The target was an RGS domain-containing protein from Percomorphaceae, possibly a single domain of it.

Target sequence: MFPLKIIFGFYWIQLEVLTWAQSLEVLLTNDYGLALFRHFLRSEFSEENLDFWLAVERFKRTRHLSKMAARAEKIYDEFVSTTAARQVNVDSSVREMTNQNLHLGANPASFQLAQDQIFGLMETDSYPRFLRSHLYTQLANQGT

Starting minibinder sequence: SENIAIILELRKEIEKLLAEDTPENNKKLKEALKEVKAVIESSPEPSKEQKKLVNYINAKLKQRLHSARKKGDESKIDLTKLQLKDVKELKRMV

The predicted pose of the binder on its target:
């Protein structure tokens, strides 16, 4: 029988873990959930999807317009271009529209279509598999 | 240089092998990846052409993995994951 303070510690962790199943948004806004989900995505060769999504979130918070073009170019080159080292799987039409939008001038919405497509990919594919994974279910079911 | 010429020739071959997902092409791809590894190991420093080739292969195999998962094709999922592990090693080297 585990000590009471260890049992209470596991109970708080389990309650937090259970909230991650409410939505992908809840999972991504929890620091521990985010780290665990990143680990799962790495094992599935799709960690780039999360990192792209997060990079766009940070890009949207760029305060100075003079910095937006350079930051957008880095994100496009790393994640979106056909030669990107960490290419995410967006439709060719979304990639072309993103490229055209950046040539016309970077703004907070420059990656919105690509980001929405990648969020939807994670929400319909990786996130359900994460919730069924041994990684998640061991944590969620500790108290049962 | 000679290593650059070899990488460019391997790229042409690998592009053909990745165009059609067949057991024969997957066997040839495994051999082509060994040749890419040998060129990287014999090079005194990574070249831009080596990095571009490895990134191209990685992106194409990730697209295959996504497609295989969408279809529920477990044997393709398993094969493609093994291929991606080989490419991950190449990516670390460049």

Every structure and binding effect described here was computed rather than measured.

## Variant 1: K62->R + K81->R

With K62->R + K81->R, the binder was predicted to grip the target worse than the starting design did. Binder K62, on helix 3, and K81, on helix 4, had both rested against the target's loop residue F45, and K62 had formed a salt bridge with target E48. The variant could not be placed reliably on the target. Both charges were preserved, so side-chain shape may have mattered, but neither mutation could be blamed individually.

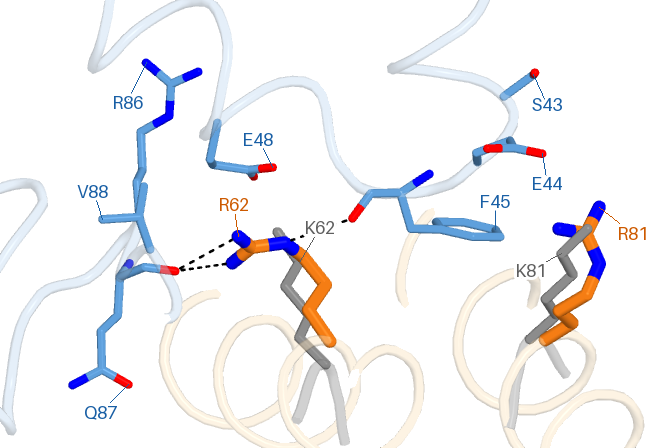
K62->R + K81->R near target E44, F45, E48 and Q87, with old side chains in gray, new ones in orange and target residues in blue. Only one of the repeated predictions is pictured each time, with dashes for its possible hydrogen bonds; the discussion ignores those that don't recur across predictions.

## Variant 2: K52->D

The K52->D variant's affinity was estimated to be close to that of the starting design, which was retained. Binder K52, on helix 3, had made no lasting contact with the target, and the aspartate only grazed target T83.

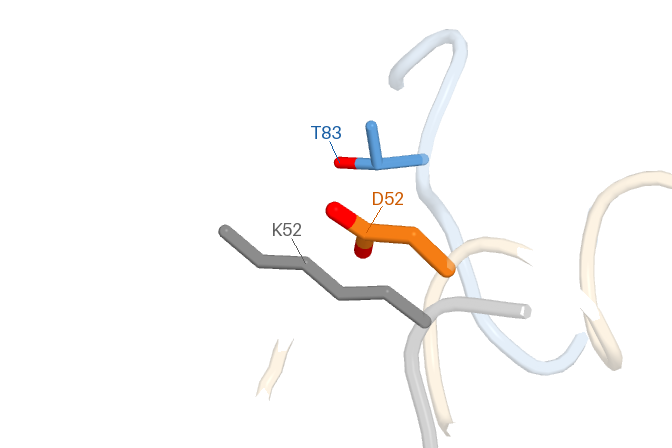
K52->D beside target T83.

## Variant 3: K85->R

With K85->R, binding was expected to stay level with the starting design. Binder K85, on helix 4, had lain against target F45, whereas arginine only brushed the ring. Exchanging one positive side chain for another offered no apparent advantage, and lysine stayed.

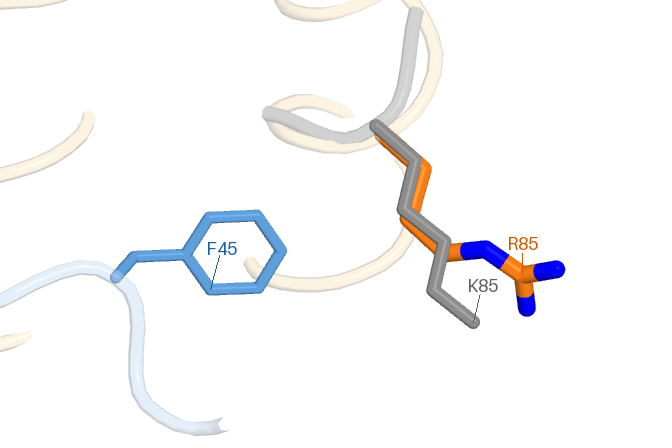
K85->R beside target F45.

## Variant 4: K81->R + L84->D

For the binder carrying K81->R + L84->D, predicted association was disfavored relative to the starting design. Both original helix 4 residues had contacted target F45, and no dependable bound arrangement emerged for the variant. Replacing leucine with a carboxylate beside an aromatic ring plausibly cost hydrophobic contact, although neither mutation was tested alone.

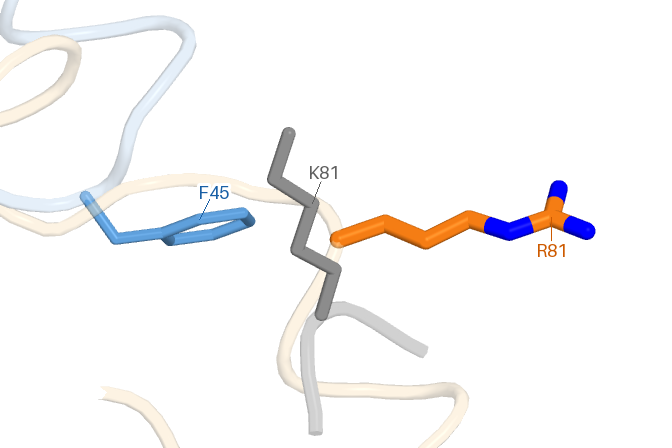
K81->R beside target F45, with the variant overlaid on the earlier design's pose.

## Variant 5: K85->E

In the K85->E variant, modelled recognition of the target improved over the starting design, making this the best design so far. Glutamate lay against target F45 as lysine had, so the contacts did not explain the gain. One possibility was that a negative charge eased repulsion among the binder's nearby lysines, such as K81 and K88.

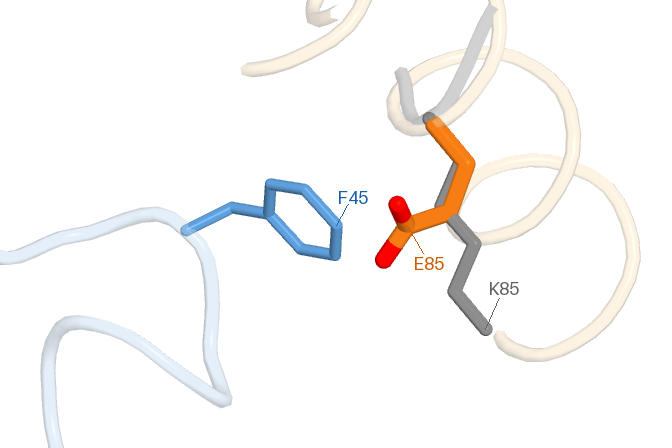
K85->E beside target F45.

## Variant 6: E85->M

Per the model, E85->M probably impaired recognition relative to the best design so far. Binder E85 had contacted target F45, but the methionine variant's position on the target was uncertain. Methionine often suits aromatic neighbors, so the result suggested that charge mattered more here than hydrophobicity. E85 was kept.

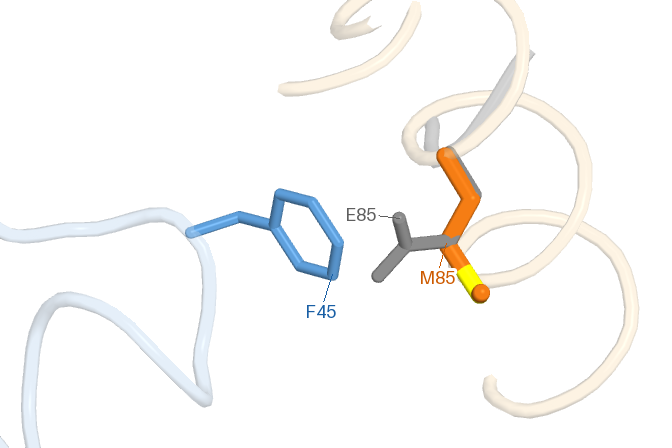
E85->M beside target F45.

## Variant 7: K81->Q

With K81->Q, the binder was predicted to grip the target worse than the best design so far. In that design, binder K81 leaned on target F45 and formed a salt bridge with target E44. The glutamine variant gave no trustworthy complex. Being shorter and neutral, glutamine probably could not replace lysine's combination of a long hydrocarbon stem and a charged tip.

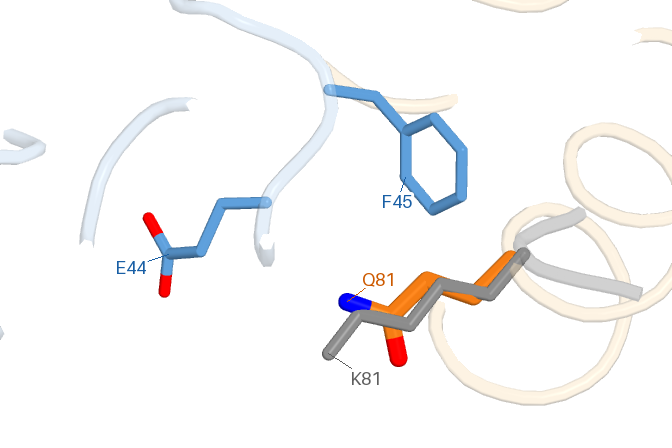
K81->Q near target E44 and F45.

## Variant 8: R69->F

The R69->F variant's affinity was estimated to be close to that of the best design so far. Binder R69, on helix 3, had formed a salt bridge with target E44 and a hydrogen bond to its backbone, while lying against the like-charged target R129. Phenylalanine still touched both residues, without the polar bonds or the repulsion.

Elsewhere, binder N55 gained a hydrogen bond to the backbone of target T83, and binder H66 met and hydrogen-bonded to target D125. Gains and losses may have cancelled, and R69 was retained.

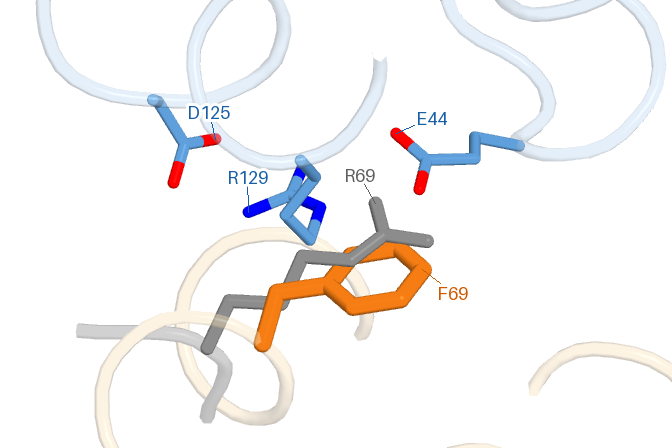
R69->F near target E44, D125 and R129.

## Variant 9: N55->L

With N55->L, binding was expected to decrease relative to the best design so far. Binder N55, on helix 3, had sat against the target's loop residue A85, and the leucine variant found no convincing placement. A small amide probably suited this loop better because it could hydrogen-bond to the backbone, which a leucine side chain could not.

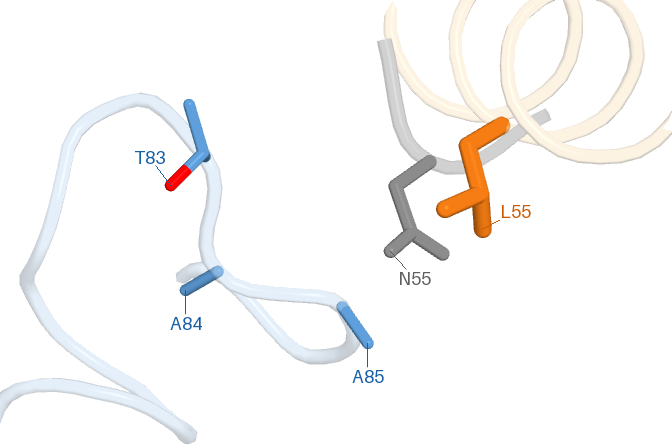
N55->L near target T83, A84 and A85.

## Variant 10: K88->E

For the binder carrying K88->E, computed association was favored over the best design so far. Binder K88, on helix 4, had lacked a stable target contact, whereas glutamate settled against target F45. Binder N55 also gained a hydrogen bond to the backbone of target T83. Fuller enclosure of the ring may have helped, and E88 was carried forward with E85.

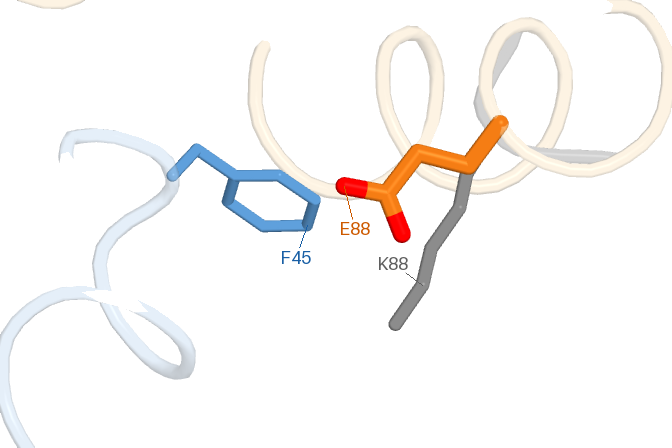
K88->E beside target F45.

## Variant 11: K62->L

In the K62->L variant, predicted recognition was far poorer than in the best design so far. Binder K62 had lain along target F45, hydrogen-bonded to its backbone and formed a salt bridge with target E48. No reliable complex was obtained with leucine. Its side chain could supply neither polar interaction, a likely reason for the large loss.

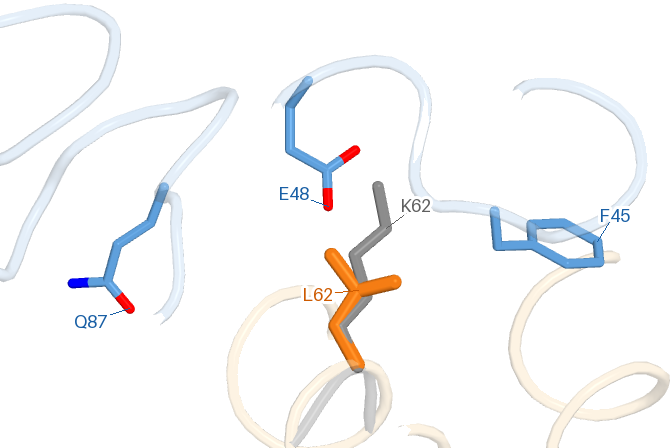
K62->L near target F45, E48 and Q87, with the variant overlaid on the earlier design's pose.

## Variant 12: L84->F

Per the model, L84->F probably impaired recognition severely relative to the best design so far. Phenylalanine still contacted target F45, as leucine had. However, binder K62 no longer rested against F45, and binder K91 lost its hydrogen bond to the backbone of target A85. The bulkier ring seemed to preserve its own contact while disturbing the wider fit.

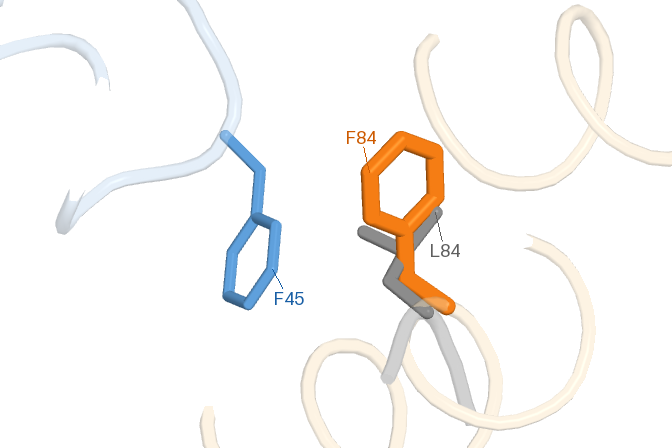
L84->F beside target F45.

## Variant 13: R69->K

With R69->K, the binder was predicted to grip the target worse than the best design so far. Lysine kept the salt bridge and backbone hydrogen bond with target E44 and lay against target D125 instead of R129. Binder K81 also gained a salt bridge with E44. These contacts did not account for the decline. Since phenylalanine had been tolerated, a broad, flat side-chain end may have mattered more than charge.

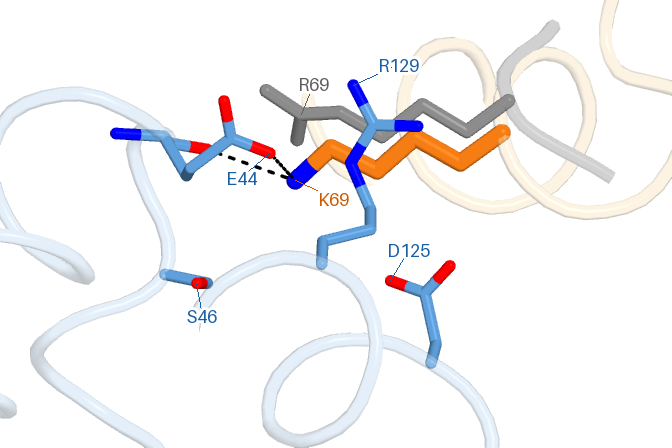
R69->K near target E44, S46, D125 and R129.

## Variant 14: K52->D + K91->H

The K52->D + K91->H variant's affinity was estimated to be higher than that of the best design so far, and both mutations were carried forward. Binder D52 just reached target T83, where lysine had made no steady contact. On helix 4, H91 only skimmed target A85, giving up lysine's hydrogen bond to its backbone.

The contacts left the gain unexplained. K52->D alone had been about neutral, which hinted at a role for H91, but that comparison had involved an earlier design.

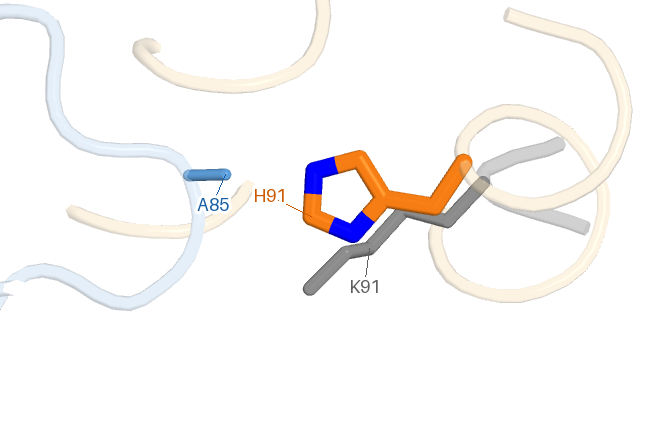
K91->H beside target A85.

## Variant 15: N58->S + K70->L

With N58->S + K70->L, binding was expected to decrease relative to the best design so far. Both positions lay on binder helix 3. Serine lost the faint contact of N58 with target A85, and position 70 had no persistent target contact before or after. So small a change explained little, and the mutations' effects could not be separated.

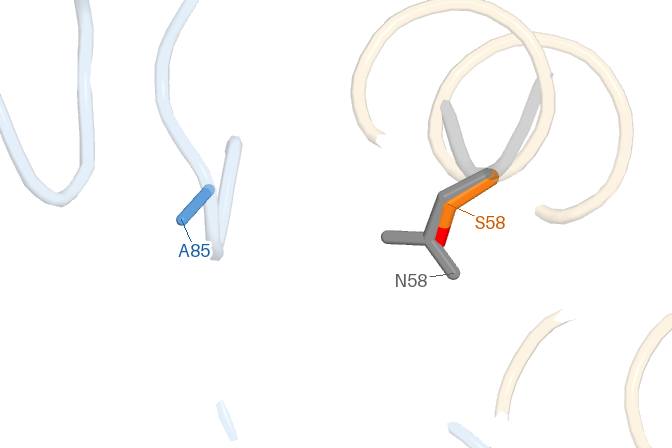
N58->S beside target A85.

## Variant 16: K71->S

For the binder carrying K71->S, predicted association was on par with the best design so far. Neither side chain at this helix 3 position engaged the target steadily, and the mutation was not kept.

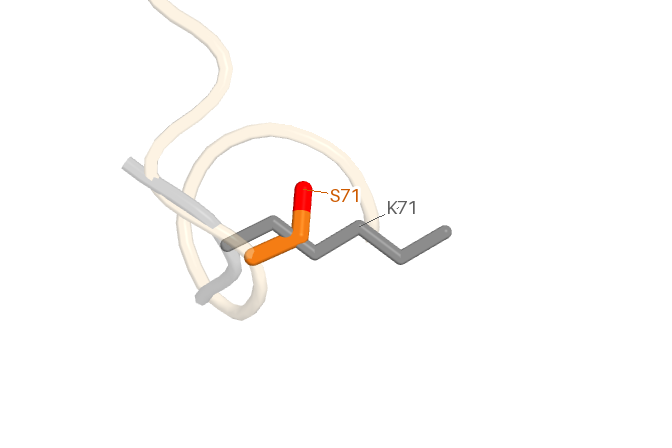
K71->S, with no target residue near enough to be drawn.

## The overall best design

Variant 14 was the overall best, with far better predicted binding than the start and a confidently modelled interface. It carried K52->D + K85->E + K88->E + K91->H.

Final sequence: SENIAIILELRKEIEKLLAEDTPENNKKLKEALKEVKAVIESSPEPSKEQKDLVNYINAKLKQRLHSARKKGDESKIDLTKLQLEDVEELHRMV

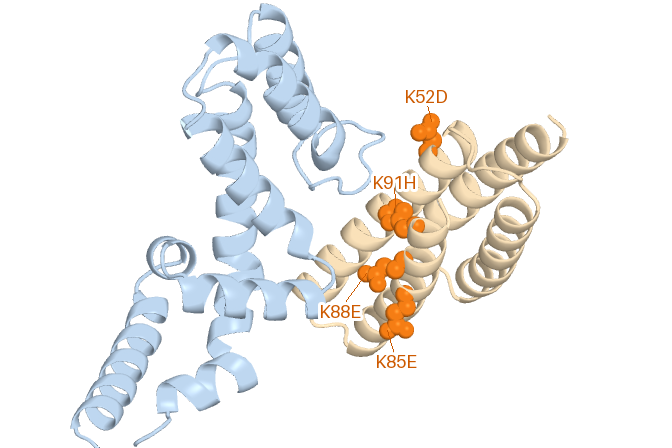
The whole final complex, with the target in pale blue, the binder in pale orange and side chains that differ from the start as orange spheres.

## What the target wanted from a binder

The predictions favored surrounding target F45 with binder K62 and L65 from helix 3 and K81, L84, E85 and E88 from helix 4. They preferred lysine at 62, where it also paired with target E48, lysine at 81, leucine at 84 and glutamate at 85 and 88.

Around this center, they favored a small polar side chain at binder position 55, against the target's T83 to A85 loop. Binder position 69, facing target E44 and R129, accepted arginine or phenylalanine. Binder A59 met target Q87, and binder H66 met target L121 and D125, although these positions, like L65, were never varied.

The mutations most worth avoiding, by prediction, were leucine at binder position 62 and phenylalanine at 84, followed by leucine at 55, lysine at 69, glutamine at 81 and methionine at 85. Even around an aromatic target residue, the predictions favored close fit and well-placed charges over added hydrophobic bulk.